Q: An arginine stands out on this face of a DUF1569 domain-containing protein from Acidobacteriota, among helices and loops dotted with acidic side chains. How does an antibody Fv sit against it?

The target is: MKSLFNPADRESLSHRLAALEPDAQRQWGKMDPAQMLKHCSIALGDLLGDRSVKQAFLGKLITPLIRGQIFGEKPFRRNSPTDPIYVVSDLQDFEAERTRLATLIDRVVQRGAAKTEGRVHPFFGRLSGDQWGRLIYKHFDHHLRQFGV

The starting Fv is: VH: DVQLQESGPSLVKPSQTLSLTCSVTGDSITNRSWSWIRKFPGNRLEYMGYVYNNGTTYYNPSLKSRISITRDTSKNQYYLDLNSVTTEDTATYYCANSRPKYWGQGTLVTVSA VL: DIVLTQSPATLSVTPGNSVSLSCRASQSIYAFLHWYQQKSHESPRLLIKAASIRLSGIPSRFSGSGSGTDFTLSINSVETEDFGMYFCQQHKYPPATFGGGTKLEIK

Here is the predicted structure of the unmutated complex.
Amino acid sequence: MKSLFNPADRESLSHRLAALEPDAQRQWGKMDPAQMLKHCSIALGDLLGDRSVKQAFLGKLITPLIRGQIFGEKPFRRNSPTDPIYVVSDLQDFEAERTRLATLIDRVVQRGAAKTEGRVHPFFGRLSGDQWGRLIYKHFDHHLRQFGV
Amino acid sequence: DVQLQESGPSLVKPSQTLSLTCSVTGDSITNRSWSWIRKFPGNRLEYMGYVYNNGTTYYNPSLKSRISITRDTSKNQYYLDLNSVTTEDTATYYCANSRPKYWGQGTLVTVSA
Amino acid sequence: DIVLTQSPATLSVTPGNSVSLSCRASQSIYAFLHWYQQKSHESPRLLIKAASIRLSGIPSRFSGSGSGTDFTLSINSVETEDFGMYFCQQHKYPPATFGGGTKLEIK
Repeated sequence: MKSLFNPADRESLSHRLAALEPDAQRQWGKMDPAQMLKHCSIALGDLLGDRSVKQAFLGKLITPLIRGQIFGEKPFRRNSPTDPIYVVSDLQDFEAERTRLATLIDRVVQRGAAKTEGRVHPFFGRLSGDQWGRLIYKHFDHHLRQFGV
Repeated sequence: DVQLQESGPSLVKPSQTLSLTCSVTGDSITNRSWSWIRKFPGNRLEYMGYVYNNGTTYYNPSLKSRISITRDTSKNQYYLDLNSVTTEDTATYYCANSRPKYWGQGTLVTVSA
Repeated sequence: DIVLTQSPATLSVTPGNSVSLSCRASQSIYAFLHWYQQKSHESPRLLIKAASIRLSGIPSRFSGSGSGTDFTLSINSVETEDFGMYFCQQHKYPPATFGGGTKLEIK
């Protein structure tokens, strides 16, 4: 099972993120690379407590039905819906957002799975540290694939 | 193939503004992010800044108060303005895409009284 | 700013021999490193992106390795067209910065 907290998986994500170009062609969706980086940073900021987070009502209804898909080994499907609070449609600075995301990843890794234990995801609710590691990996994998990396 | 060509003065006096143009062919400048990079005597390279495909800019903090990078999408050109130059700004100036794969030929700009 | 230290400053080699060029970062930049070649009177050419990914059209004798703070560009069996300057560049922390370069010259 791949996870951000596994060093080899993290190394793989790092190489893919480093290969991302600011003008990379998207394979699906509407975000450009800078907007995608900001999108990912907002999600990590919620985990780190940068913003108040509670589980959305729709997430409470749906998460039990899709739990195996969310935390399983299969990648997320293309054009999967995202929480409206994570939609980024305005202009973003690619280099600033890449640096911010890389810094946030460092902070999450420094805390480790134990200190992410029990934190609340805005859609999926309270997650274990292991679930967070797997979810973050899948989320980054999804968006890296979105831009061919 | 994407090609870039710098144009502008080869000699600028101290305290004046250095203004360069990069002409891009082979792609629309709105499809990529574009940068200015300079190489000083002695082979030191400095990344000056860039303009993203969405029109926003990033400037090296060492140049922030003096640099402006703009573009004209109808001419498929982007520009460098560097204010208040000194002899220390003497360098070969390159236009390039971001994380540059495509580079212009470079143009030597000498700052001299 | 992230300082990239390239060594050696000059590397003399007989064509046909293999060489390694070093780039060391002042703090971890993971794999956010590019390698460029610049020959006399030419513009820089990107050889390797993301520490180890060779660009299309770059000969297979060029390879990159490393992550974190220590990076290596290897040239297996140097050819006469390979002589010139080689630069590393980091792009994790703005501003993007370049190393001081290694001059590869004929022995």

A: Its light chain (LC) lies across the helices, where LC Phe32 and LC His91 meet that arginine, target Arg98. Its heavy chain (HC) covers the loops around target Pro22 and Asp93. All structures here are predicted, and the binding outcomes are computed from their interfaces rather than measured. Numbering runs sequentially along each chain, and residues without an HC or LC label belong to the target. Each candidate is compared with the reference, the best design so far.

Q: What does HC p.Thr57Lys do in CDR-H2?

A: Predicted binding is essentially unchanged, so the starting design remains the reference. The threonine only grazes target Asp93, and the lysine finds no lasting partner despite its positive charge.

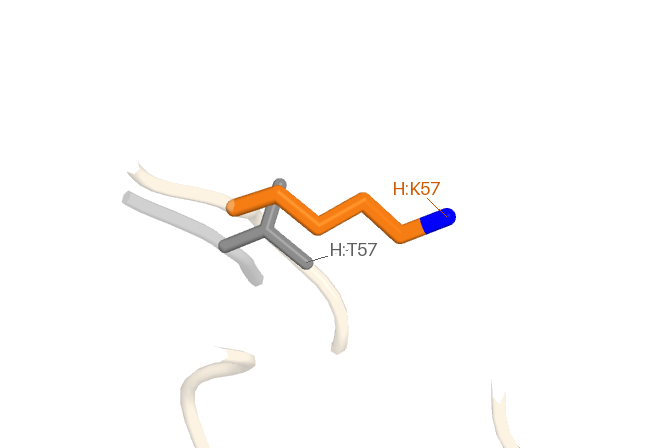
HC p.Thr57Lys, with the old binder laid onto the new pose, shows the old side chain in gray and the new in orange, while target residues, blue in close-ups, are too distant to appear. Throughout, dashed lines are the polar contacts of just the one model drawn; the text goes by what most predictions agree on, which may be fewer bonds.

Q: What about HC p.Ser33Thr and p.Asn54Asp together with LC p.Phe32Tyr and p.Ile53Val?

A: That candidate ranks far lower. In the reference, HC Ser33 rests against Pro22, HC Asn54 hydrogen-bonds to the Gln92 backbone, and LC Ile53 skims Ala19. LC Phe32 nestles among Leu17, Ala18 and Arg98, where an added hydroxyl might fit poorly. The candidate cannot be placed reliably, however, so no single edit can be blamed.

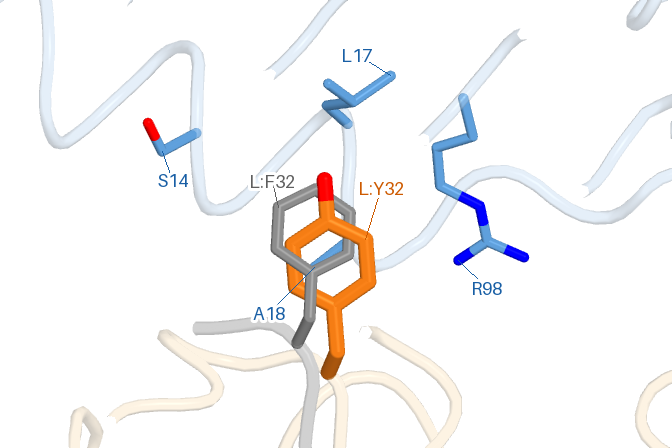
LC p.Phe32Tyr is shown with target Ser14, Leu17, Ala18 and Arg98.

Q: How does LC p.Tyr30Trp fare in CDR-L1?

A: Predicted binding is improved, and this becomes the reference. The tyrosine lies against Ser14 and hydrogen-bonds to Asp106. Tryptophan does both while also spreading over Ala102, Ile105 and Asp106. Its larger ring system probably covers more helical surface while still offering a hydrogen-bond donor, outweighing a lost contact between HC Tyr52 and target Glu95.

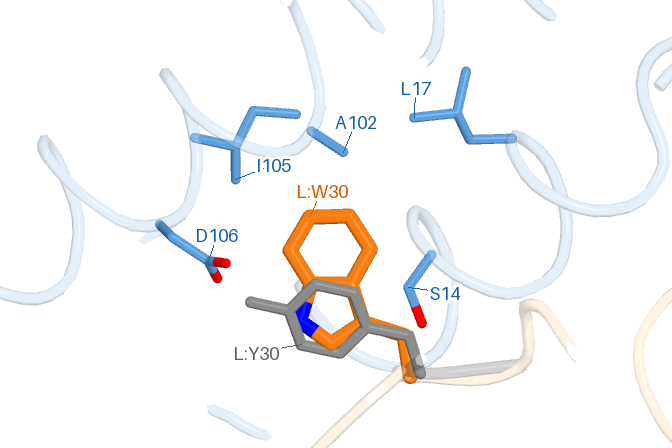
LC p.Tyr30Trp is shown with target Ser14, Leu17, Ala102, Ile105 and Asp106.

Q: And HC p.Ser33Asp and p.Arg99Glu with LC p.Trp30Arg and p.Tyr93Phe?

A: The combination is predicted to be very harmful. It yields no trustworthy pose, so only the old contacts offer clues. In the current reference, HC Ser33 hydrogen-bonds to Asp93 and HC Arg99 forms a salt bridge with Glu21, so both new acids could face repulsion. The light-chain edits remove the broad tryptophan ring and the hydroxyl through which LC Tyr93 likely bonds to Asp106.

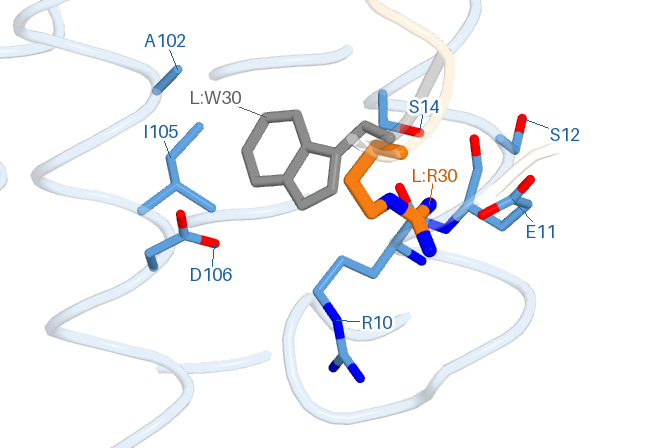
LC p.Trp30Arg is laid onto the earlier design's pose, near target residues including Ser14, Ala102, Ile105 and Asp106.

Q: What happens with HC p.Asn53Val and p.Asn54Trp plus LC p.Phe32Leu and p.His91Gln?

A: Predicted binding is sharply reduced. The asparagines only brush the loop around Leu91, whereas both light-chain rings press against Arg98, and the histidine also hydrogen-bonds to it. Disturbing that cluster is a plausible cause, but the new complex is too uncertain to confirm it.

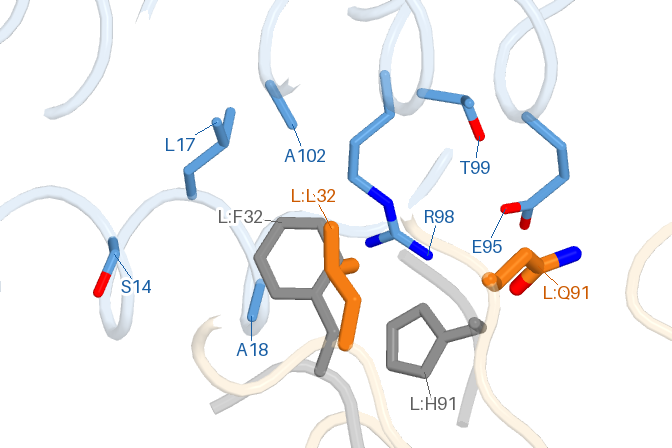
LC p.Phe32Leu and p.His91Gln appear with target residues including Leu17, Ala18, Glu95 and Arg98.

Q: Where does LC p.Trp30Leu rank on its own?

A: Far lower. Leucine still touches Ser14 but gives up Ala102, Ile105 and Asp106, including the hydrogen bond. Being hydrophobic is apparently not enough here: the position seems to need reach, a donor, or both.

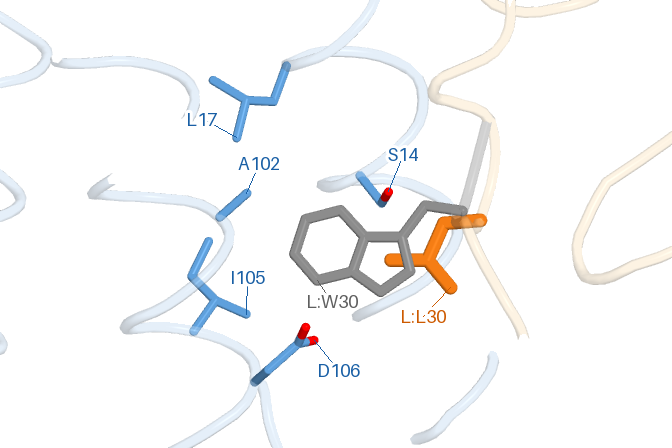
LC p.Trp30Leu is shown with target Ser14, Leu17, Ala102, Ile105 and Asp106.

Q: What does LC p.Ala96Tyr do in CDR-L3?

A: It is predicted to be helpful and joins LC Trp30 in the reference. Alanine makes no stable contact, while tyrosine reaches Glu95, lying against it and forming a hydrogen bond. The heavy chain gains too: HC Ser98 hydrogen-bonds to Glu95, HC Arg99 forms a salt bridge with it, and HC Tyr50 hydrogen-bonds to Asp93. The ring may help settle both chains around this acidic patch.

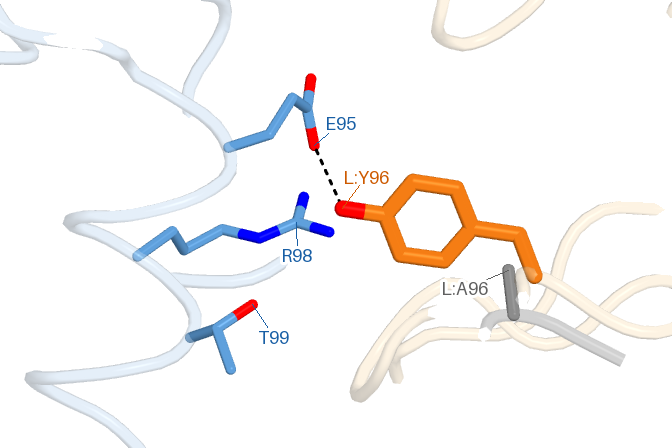
LC p.Ala96Tyr appears beside target Glu95, Arg98 and Thr99.

Q: How about HC p.Tyr50Arg in CDR-H2?

A: Predicted binding is reduced. The tyrosine sits against Asp93 and Glu95 and hydrogen-bonds to the former, but arginine hardly reaches Glu95. Other heavy-chain contacts with Pro22, Asp23 and Leu91 also disappear. A complementary charge seems a poor substitute for a ring that fits.

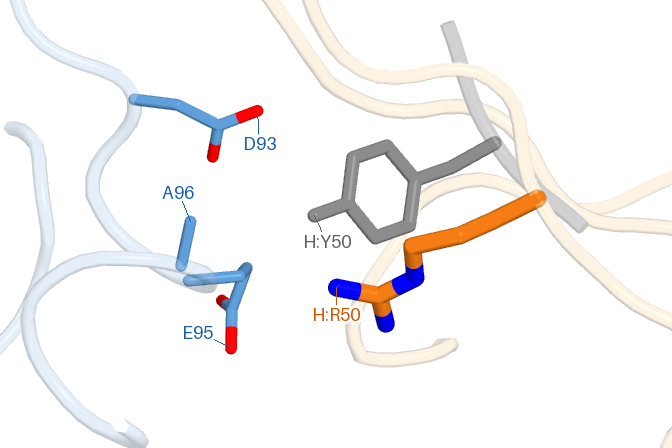
HC p.Tyr50Arg appears beside target Asp93, Glu95 and Ala96.

Q: And HC p.Tyr52Phe, in the same loop?

A: It is predicted to be harmless, with no clear gain, so the reference stands. Removing the hydroxyl costs a hydrogen bond to the Gln92 backbone, but the ring stays against Gln92 and Asp93 and also meets Leu91. That hydrogen bond appears dispensable.

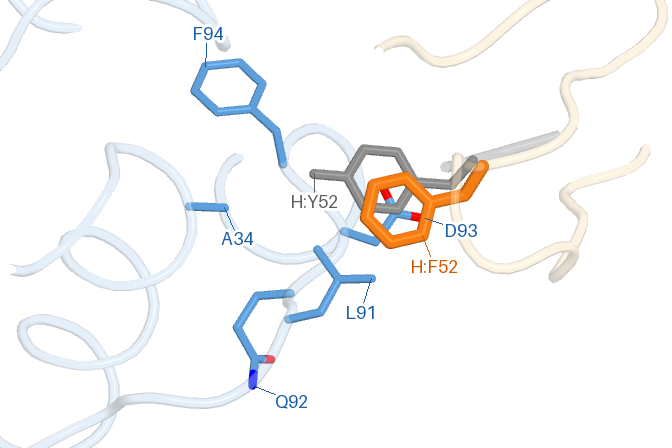
HC p.Tyr52Phe is shown with target residues including Leu91, Gln92 and Asp93.

Q: What comes of LC p.Tyr96Ser?

A: The candidate ranks lower. Serine loses the contact with Glu95, and the bonds from HC Ser98 and HC Arg99 to that glutamate vanish too, as does the contact of HC Asn53 with Leu91. A hydroxyl presumably helps here only on a side chain long enough to deliver it.

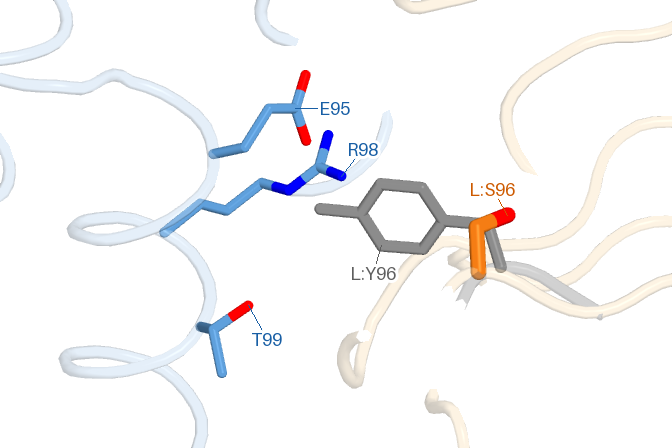
LC p.Tyr96Ser appears beside target Glu95, Arg98 and Thr99.

Q: How does LC p.Ala31Ser do in CDR-L1?

A: Predicted binding is about unchanged, and the edit is not kept. Either small side chain rests against His15. Hydrogen bonds appear nearby, from LC Ser52 and the LC Ala50 backbone to His15 and from LC Lys49 to the Ala19 backbone. The contacts do not explain why these bring no benefit.

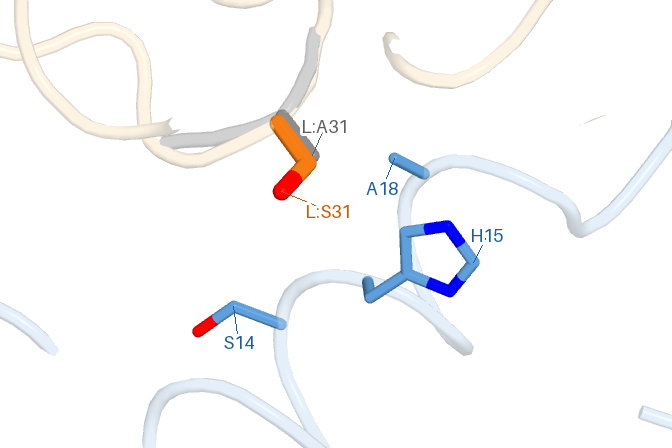
LC p.Ala31Ser is shown with target Ser14, His15 and Ala18.

Q: What about HC p.Tyr52Phe with LC p.Trp30Tyr, p.Pro95Leu and p.Tyr96Ala?

A: Together they rank far lower. LC Tyr30 keeps Ser14 and Asp106 but no longer covers Ala102 or Ile105, and LC Ala96 falls short of Glu95. HC Phe52 lies against Asp93 and Glu95, while LC position 95 has no firm contact either way. Undoing both earlier gains is the likeliest cause, though replacing the proline could also alter the loop.

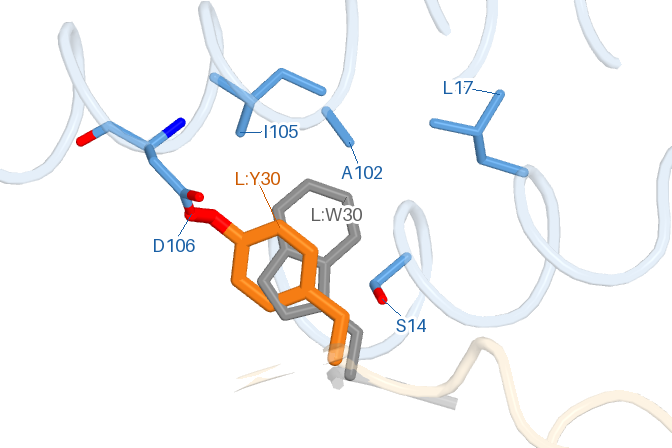
LC p.Trp30Tyr is shown with target Ser14, Leu17, Ala102, Ile105 and Asp106.

Q: And HC p.Asn53Leu and p.Arg99Asp with LC p.Ala31Ile and p.Pro94Leu?

A: Predicted binding is greatly reduced. HC Arg99 forms salt bridges with Glu21 and Glu95, whereas aspartate puts a negative charge beside Glu21. HC Leu53 loses Leu91, and LC Leu94 meets Glu95 where the proline meets Thr99. LC Ile31 touches Ser14 as well as His15, but CDR-L2 loses its hold on Ala18 and Ala19. The charge reversal is a strong suspect, although it is not isolated.

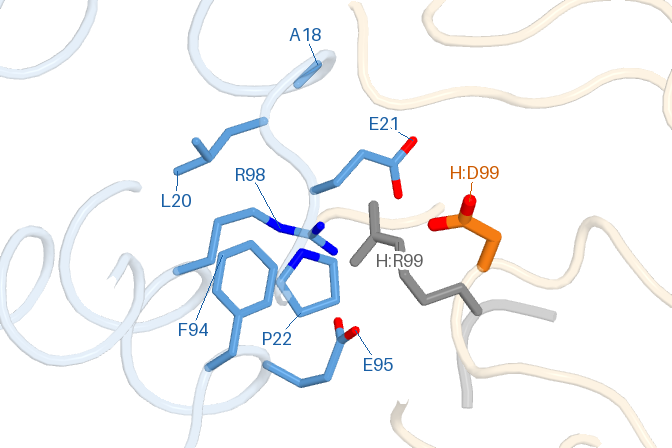
HC p.Arg99Asp appears with target residues including Glu21, Pro22, Glu95 and Arg98.

Q: What happens with p.Ala50Leu, p.Tyr93Ala, p.Pro94Arg and p.Tyr96Trp, all in the LC?

A: This set is predicted to be strongly harmful. LC Leu50 keeps the contacts with Ala18 and Ala19, and LC Arg94 gains a salt bridge to Asp93. However, LC Ala93 loses the hydrogen bond to Asp106, and LC Trp96 touches Glu95 without bonding to it. Heavy-chain contacts with Pro22, Asp23 and Leu91 also go. The new salt bridge and added bonds from HC Arg99 to the target backbone apparently cannot compensate.

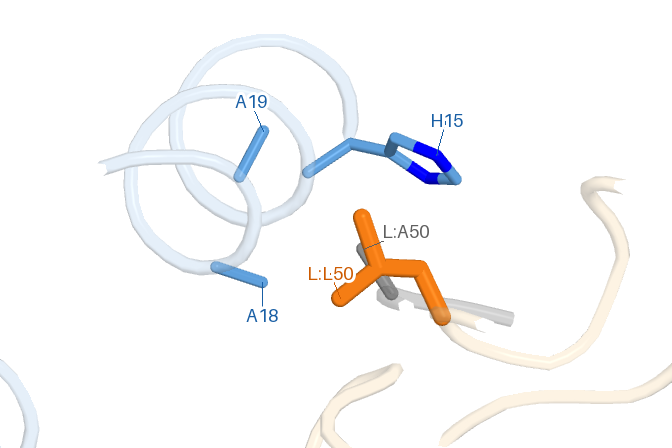
LC p.Ala50Leu is shown with target His15, Ala18 and Ala19.

Q: How do HC p.Asn31Gly and p.Tyr52Phe fare with LC p.Ser52Asp and p.His91Tyr?

A: The candidate ranks higher and becomes the reference. LC Asp52 lies against His15 and hydrogen-bonds to it, where serine only grazes it. LC Tyr91 keeps the backbone hydrogen bond to Arg98, trades the histidine's side-chain bond for close packing, and bonds to the Ala18 backbone. Nearby, LC Tyr96 gains a hydrogen bond to Arg98, while HC Arg99 loses its Glu95 salt bridge but escapes the like charge of Arg98. HC Gly31, like the asparagine, has no steady partner, and HC Phe52, neutral alone, stays against Gln92 and Asp93. The light-chain edits therefore seem the likelier contributors, though neither is tested separately.

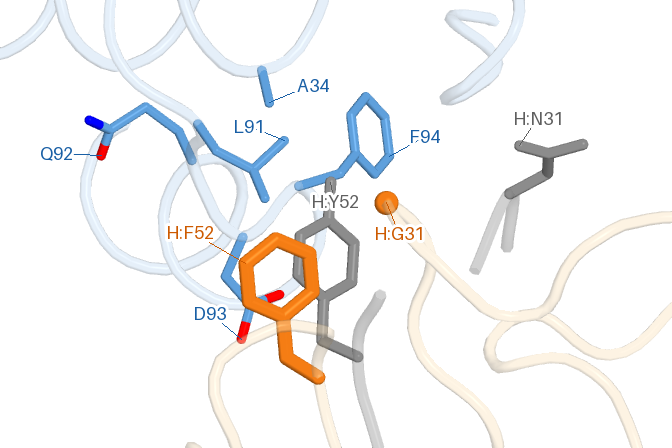
HC p.Tyr52Phe and p.Asn31Gly appear with target residues including Leu91, Gln92 and Asp93.

Q: Which design is best overall?

A: That candidate, which ranks far higher than the start and has a confidently predicted interface. It carries HC p.Asn31Gly and p.Tyr52Phe, with LC p.Trp30 replacing the original tyrosine, and LC p.Ser52Asp, p.His91Tyr and p.Ala96Tyr.

Its sequence is: VH: DVQLQESGPSLVKPSQTLSLTCSVTGDSITGRSWSWIRKFPGNRLEYMGYVFNNGTTYYNPSLKSRISITRDTSKNQYYLDLNSVTTEDTATYYCANSRPKYWGQGTLVTVSA VL: DIVLTQSPATLSVTPGNSVSLSCRASQSIWAFLHWYQQKSHESPRLLIKAADIRLSGIPSRFSGSGSGTDFTLSINSVETEDFGMYFCQQYKYPPYTFGGGTKLEIK

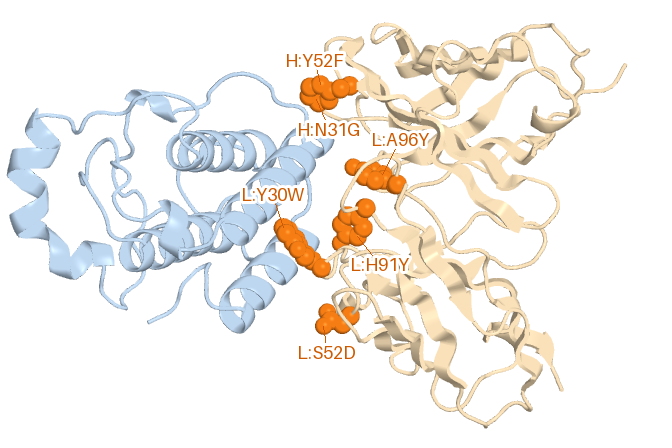
The whole final complex shows the target in pale blue and the binder in pale orange, with side chains that differ from the start as orange spheres.

Q: So what does this target want from a binder?

A: The predictions most clearly favor aromatic side chains that both cover surface and form hydrogen bonds: LC Trp30 spanning Ser14 to Asp106, and LC Tyr96 and HC Tyr50 at the acidic patch of Asp93 and Glu95. At HC position 52, a ring without a hydroxyl suffices. Less certainly, since the evidence comes from combined edits, they favor LC Phe32 and LC Tyr91 around Arg98, LC Tyr93 at Asp106, LC Asp52 beside His15, and a positive HC Arg99 facing Glu21.

They disfavor leucine at LC position 30, short side chains at LC position 96, and probably acids at HC position 99. Acidic as the site is, they also argue against trading a well-fitted ring for a positive charge.